A tryptophan in a loop, surrounded by a phenylalanine and several acidic residues, is the most distinctive feature of this binding site. The target is a LytR/CpsA/Psr regulator C-terminal domain-containing protein from Actinomycetota, possibly just one domain of it, and the binder is a 120-residue nanobody. All structures and outcomes here come from computer predictions, and real binding may differ.

Target sequence: MVPLPIGSTLGARPTVRLLDGTGSQVLRDRLIPALVAAGAEISVIGNAADFEWTDTVVAYHLPENAADAEALAAAIGATAVFDDDPDQPIDLTVTIGSDQETS

Starting nanobody: QVQLQESGGGLVQAGGSLRLSCAASGSTFRIKTMGWYRQAPGKEREFVAGINWAGHTAYADSVKGRFTISRDNDTVYLQMNSLKPEDTAVYYCAASTGLLPGSRDDWDYWGQGTQVTVSS

Predicted complex (target, then binder):
């Protein structure tokens, strides 16, 4: 069963900042279609890392974005976490970890 | 406003173990991630390990399987096993208000460092 896409409410696509925590453009390029299919609007793409986090993380920056973060995390096999950052204008930050390479 | 104090460094023979500690004090409520960097003479400071308050970890490839980072409240530990002479460095504790700092510039607070020397 495919999880319900986030933004199933009309017109409520969460904005996403996508960070590459692995330094691999291949993982990022592969993940973009999955995020878009799950309802994300990717607003920023960045490179993040001198080093490699293991877990891929979907961070929500305000408590009201928790459901969107959890749905997006489920769609890509990641973990949703709260990262309190009220000045962040983008709804969600996805940081790609090495767990996306192959286990 | 945040102070980091490292302890546990010293001299150890190759193959041995050390456990480093870093206690954070002050206005620590915004700290989301702590970790360790190291700097050998003549080299740039390099990442060793990190742990955030959501439980995610990161390790440099050179230490995976030998070092373990852990946390207890505002104190982080680095268990260093199977030490090699190339692990000799000053080890710095670092703290970040970001959940997933990605580079040295993302760390907001730094300790004074503790020397680890691994003799062959």

Residues are numbered sequentially along each chain, without an antibody numbering scheme. In the starting model, the target's Trp53 meets residues from all three of the nanobody's binding loops: Thr33 in CDR1, His56 and Ala58 in CDR2, and Leu100 and Pro101 in CDR3. The nanobody's Lys32 and Lys64 form salt bridges with the target's Asp83 and Glu52, respectively. Every mutation is made in the nanobody, and each mutant is built on and compared with the best design so far.

## Mutant 1: position 102

Changing glycine 102 to methionine in CDR3 makes predicted binding much stronger. The glycine offers only a backbone hydrogen bond with the target's Asp50. Methionine keeps that bond and adds a flexible, nonpolar side chain that lies against the target's Leu19 and Ala49, probably covering hydrophobic surface that was unused. The gain comes despite a lost hydrogen bond between the nanobody's His56 and the target's Asp55. Met102 is carried forward.

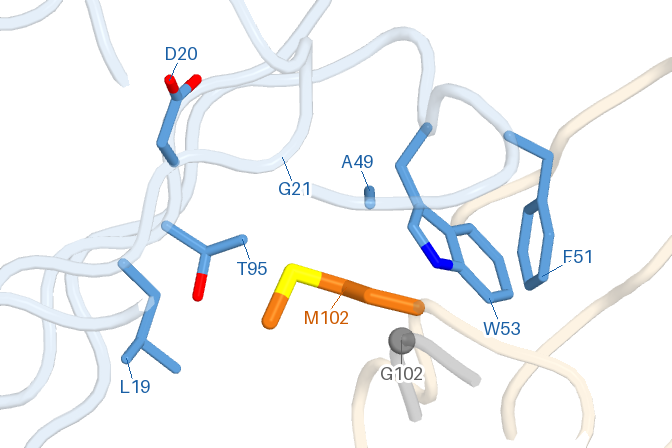
Glycine 102 to methionine, with the old side chain in gray, the new one in orange and target residues, including Leu19, Ala49 and Trp53, in blue. Only one of the repeated predictions is pictured each time, with dashes for its possible hydrogen bonds; the description keeps to bonds found in a majority of the models.

## Mutant 2: positions 99, 100 and 101

With leucine 99 to asparagine, leucine 100 to isoleucine and proline 101 to tyrosine, the design ranks far lower. In the parent, this CDR3 stretch covers the target's Asp83, Trp53, Val57 and Thr95, and the Pro101 backbone hydrogen-bonds to that tryptophan. The mutant cannot be placed reliably on the target. Removing the rigid proline while reshaping its neighbors may disturb the loop, but no single mutation can be blamed.

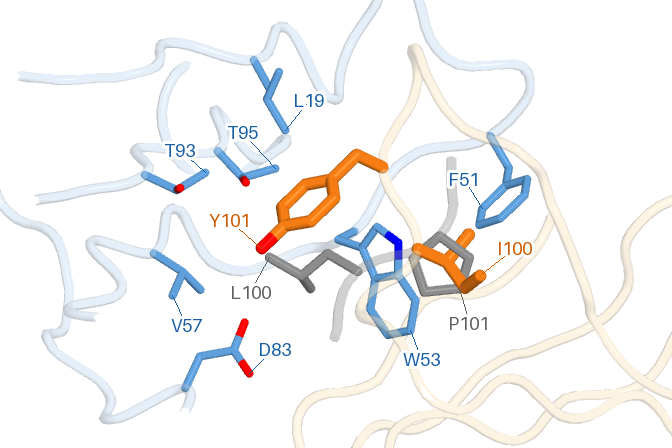
Leucine 100 to isoleucine and proline 101 to tyrosine, overlaid on the earlier pose near target Trp53, Val57 and Thr95.

## Mutant 3: positions 33 and 103

Predicted binding is much weaker after threonine 33 to arginine in CDR1 and serine 103 to asparagine in CDR3. The original residues touch the target's Trp53 and Asp50, respectively, whereas the mutant has no dependable binding position. Arginine might seem suited to an acidic site, but its long, charged side chain may not fit where the threonine sits. The two effects are not separated here.

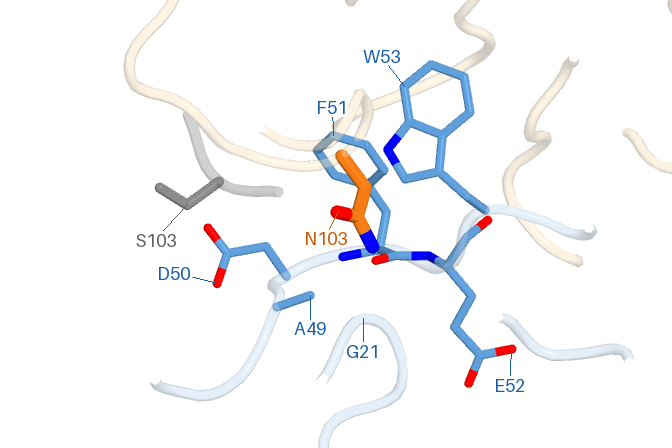
Serine 103 to asparagine, superimposed on the earlier pose beside target Asp50 and Phe51.

## Mutant 4: positions 101, 103 and 104

This mutant combines proline 101 to lysine, serine 103 to threonine and arginine 104 to leucine, and it ranks far lower. These CDR3 positions previously met the target's Trp53 and Asp50, but the new arrangement is uncertain. Both this mutant and mutant 2 lack the proline, which hints that its ring suits the tryptophan or shapes the loop, although both carry other mutations.

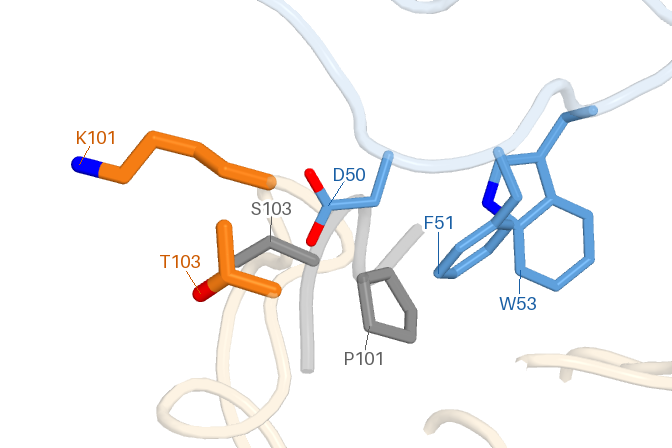
Proline 101 to lysine and serine 103 to threonine, placed on the earlier pose with target Asp50, Phe51 and Trp53.

## Mutant 5: positions 57 and 58

Threonine 57 to leucine and alanine 58 to threonine, both in CDR2, greatly weaken predicted binding. In the parent, Thr57 pairs its backbone with that of the target's Thr54, and Ala58 rests against the target's Trp53. No convincing complex emerges for the mutant. Larger side chains may hinder the close approach that backbone pairing needs.

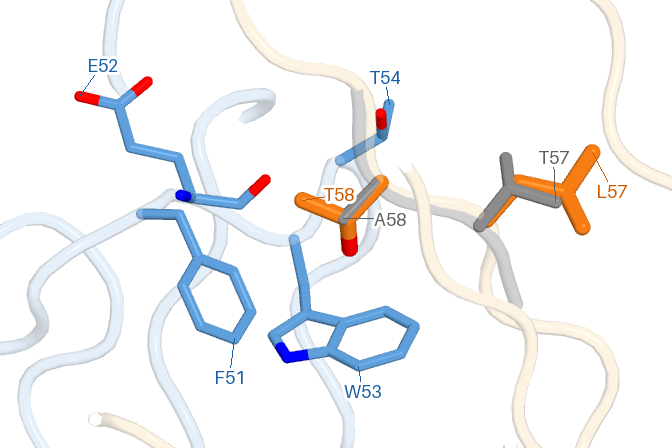
Threonine 57 to leucine and alanine 58 to threonine, overlaid on the earlier pose near target Trp53 and Thr54.

## Mutant 6: positions 102 and 107

The design ranks far lower with methionine 102 to valine and tryptophan 107 to isoleucine. Both mutations shrink nonpolar CDR3 side chains: the methionine reaches the target's Leu19 and Ala49, and the tryptophan lies against the target's Phe51. The mutant's placement is unresolved, so lost hydrophobic contact at either position is only a plausible explanation.

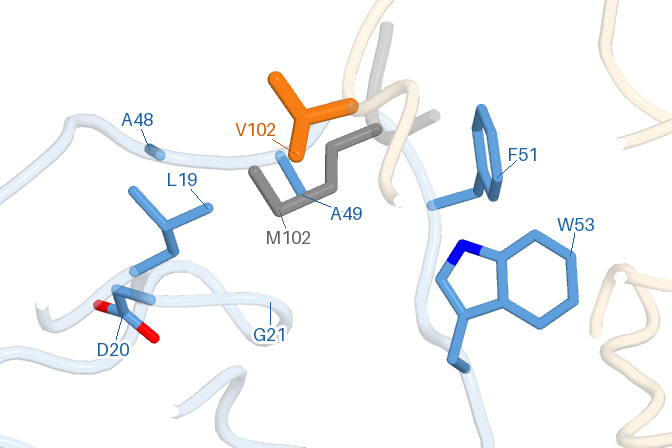
Methionine 102 to valine, shown on the earlier pose with target Leu19, Ala49 and Trp53.

## Mutant 7: positions 98 and 100

Glycine 98 to isoleucine and leucine 100 to methionine, both in CDR3, give stronger predicted binding. Position 98 has no stable target contact before or after, and Met100 touches the same target residues as the leucine: Trp53, Val57 and Thr95. Elsewhere, Met102 now reaches the target's Asp20 and the Thr57 backbone bonds to the target's Asp55, while the nanobody's Thr33, Ser103 and Trp107 lose contacts. Methionine may fit more easily, or isoleucine may restrain the loop, but the credit cannot be divided. Both mutations are kept.

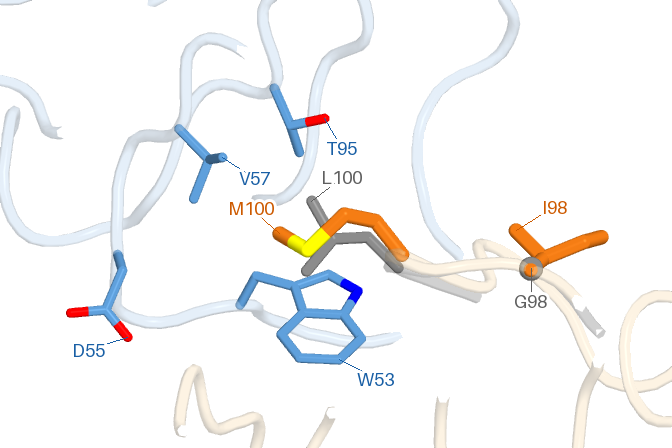
Glycine 98 to isoleucine and leucine 100 to methionine, with target Trp53, Val57 and Thr95.

## Mutant 8: position 104

Arginine 104 to glutamate leaves predicted binding essentially unchanged. Either side chain only grazes the target's Asp50. Reversing a charge near an aspartate could be costly, so the indifference suggests that this CDR3 position is largely exposed to solvent. Arginine stays in the best design so far.

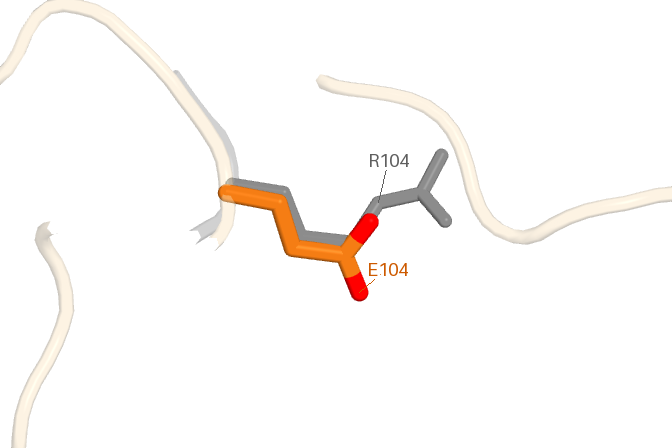
Arginine 104 to glutamate, with no target residue near enough to be drawn.

## Mutant 9: positions 103 and 104

With serine 103 to asparagine and arginine 104 to asparagine, the design ranks about the same and is not adopted. The old residues merely brush the target, whereas both asparagines touch and hydrogen-bond to its Asp50, Asn104 through its backbone. Such bonds may add little because they replace similar ones with water. Tolerance of Asn103 also points toward Arg33 as the problem in mutant 3, though the backgrounds differ.

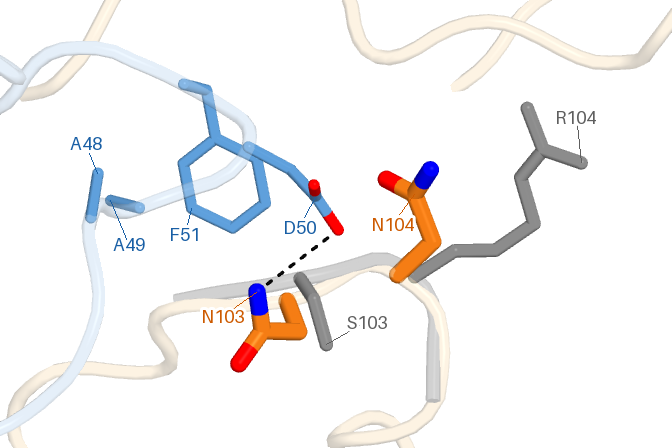
Serine 103 and arginine 104, each changed to asparagine, beside target Ala49, Asp50 and Phe51.

## Mutant 10: position 32

Lysine 32 to glycine in CDR1 makes predicted binding much weaker. The lysine forms a salt bridge with the target's Asp83 and a hydrogen bond to the backbone of its Asp84. Glycine has no side chain for either, and the complex is no longer modelled with confidence. This single mutation suggests that the lysine anchors the acidic loop, although added flexibility could also contribute.

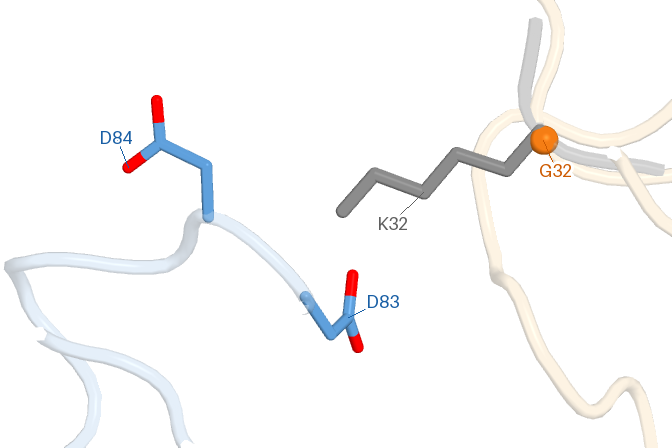
Lysine 32 to glycine, overlaid on the earlier pose next to target Asp83 and Asp84.

## Mutant 11: positions 99 and 103

A far lower ranking follows leucine 99 to phenylalanine and serine 103 to valine in CDR3. Leu99 lies against the target's Asp83, while Ser103 only skims its Asp50 and Phe51. The mutant finds no reliable position. The aromatic ring might crowd the nearby salt bridge, or the branched valine might strain the loop.

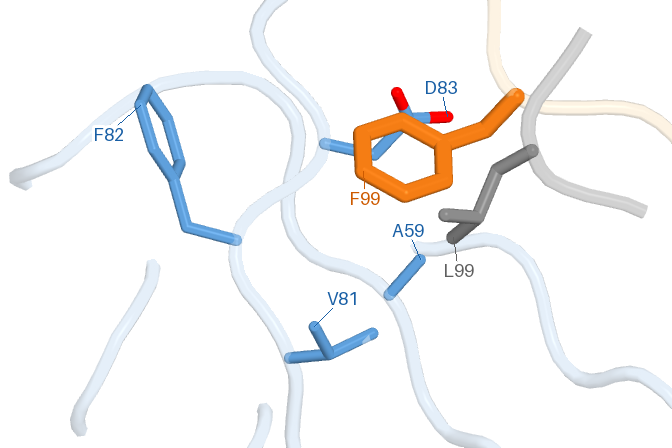
Leucine 99 to phenylalanine, placed on the earlier pose near target Val81, Phe82 and Asp83.

## Mutant 12: position 58

Alanine 58 to valine ranks far lower. Valine retains alanine's contacts with the target's Phe51 and Trp53 and also touches its Glu52. However, the neighboring Thr57 loses its hydrogen bonds with the target's Thr54, and His56 loses contact with the target's Val81. The extra bulk seems to push CDR2 out of position, which could also account for mutant 5.

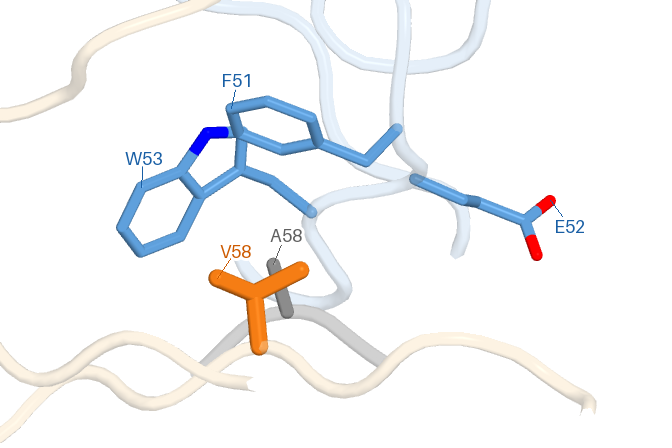
Alanine 58 to valine, with target Phe51, Glu52 and Trp53.

## Mutant 13: position 102

Predicted binding is weaker with methionine 102 to isoleucine. The backbone bond with the target's Asp50 and the contact with its Ala49 survive, but the side chain no longer reaches the target's Leu19 or Asp20. The Thr57 bond to the target's Asp55 also disappears. Length appears to matter as well as hydrophobicity, consistent with the results for glycine and valine here.

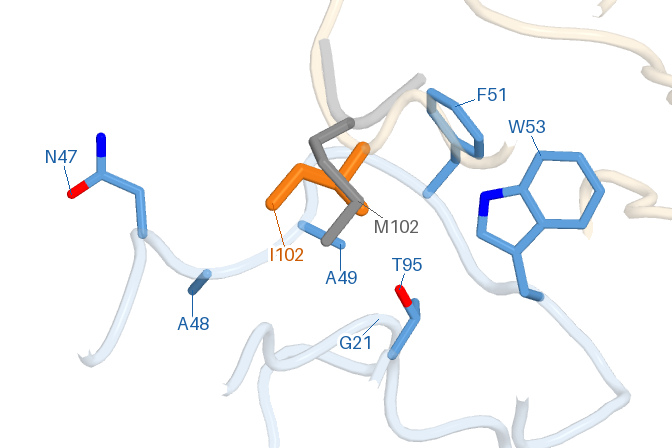
Methionine 102 to isoleucine, near target Ala49, Phe51 and Trp53.

## Mutant 14: positions 58 and 59

Together, alanine 58 to tyrosine and tyrosine 59 to serine in CDR2 rank far lower. The alanine sits against the target's Phe51 and Trp53, and Tyr59 pairs its backbone with that of the target's Glu52. The mutant's binding position is undetermined. Since even valine is disfavored at position 58, crowding is a likely cause, though the serine may contribute.

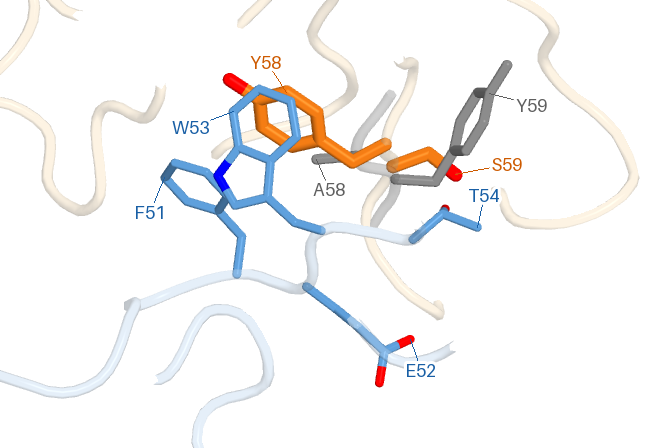
Alanine 58 to tyrosine and tyrosine 59 to serine, superimposed on the earlier pose along target Phe51 to Thr54.

## Mutant 15: positions 57 and 104

Threonine 57 to valine and arginine 104 to methionine make no clear difference to predicted binding. Valine, similar in shape to threonine, preserves the backbone bonds with the target's Thr54, though not the bond to its Asp55. Position 104 still hardly meets the target's Asp50. The threonine hydroxyl therefore seems dispensable. Neither mutation is retained.

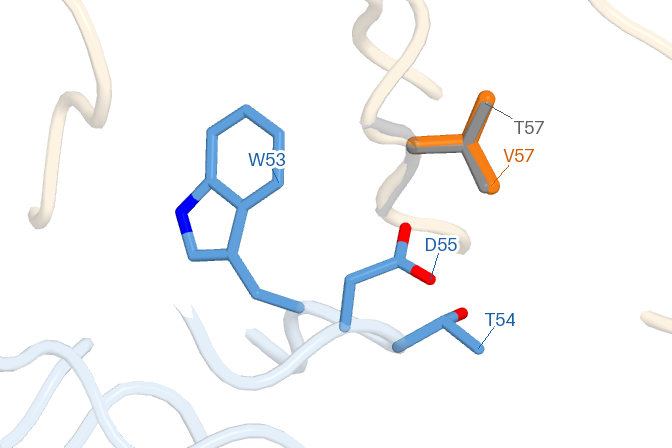
Threonine 57 to valine, beside target Trp53, Thr54 and Asp55.

## Mutant 16: positions 59, 103 and 104

With tyrosine 59 to tryptophan, serine 103 to glycine and arginine 104 to glutamate, the design ranks higher. Trp59 keeps the backbone pairing with the target's Glu52, and positions 103 and 104 remain marginal to the interface, so the contacts do not explain the gain. Glu104 alone was neutral in mutant 8, which points to the other mutations or to the combination. All three are kept.

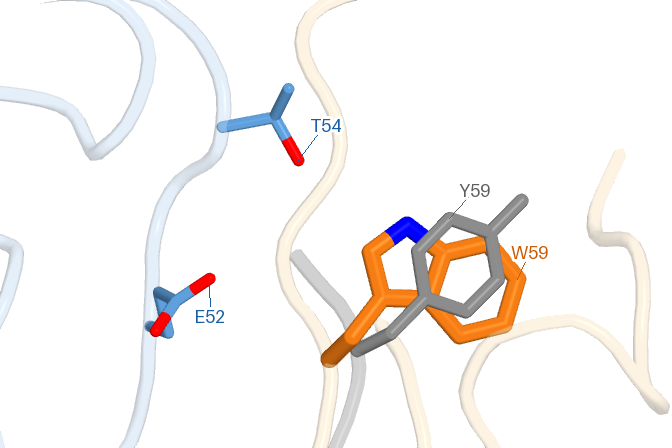
Tyrosine 59 to tryptophan, with target Glu52 and Thr54.

## The resulting design

Mutant 16 is the best design overall. It carries Trp59, Ile98, Met100, Met102, Gly103 and Glu104, ranks far higher than the starting nanobody and has a confidently predicted interface.

Final sequence: QVQLQESGGGLVQAGGSLRLSCAASGSTFRIKTMGWYRQAPGKEREFVAGINWAGHTAWADSVKGRFTISRDNDTVYLQMNSLKPEDTAVYYCAASTILMPMGEDDWDYWGQGTQVTVSS

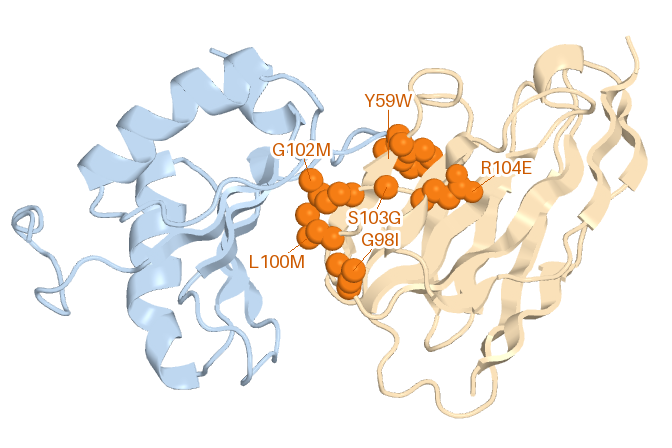
The final complex, with the target in pale blue, the nanobody in pale orange and side chains that differ from the start as orange spheres.

## What the target favors

The predictions favor a binder that surrounds the target's Trp53 with close-fitting residues while pairing backbones along the loop from Asp50 to Thr54. In the nanobody, position 102 is best served by a long, unbranched, nonpolar side chain that reaches the target's Leu19. Methionine at 100 and proline at 101 cover the tryptophan, and leucine at 99 meets the target's Asp83, though none is tested alone. Position 58 needs to stay small, apparently so that the backbones at 57 and 59 can bond to the target. Position 32 calls for a positive side chain, here lysine, facing the target's Asp83.

The predictions argue against extra bulk at 58, shorter side chains at 102 and removal of Lys32, and less certainly against replacing Pro101 or placing arginine at 33. Position 104 accepts varied chemistry, and added hydrogen bonds from 103 and 104 to the target's Asp50 bring no predicted benefit.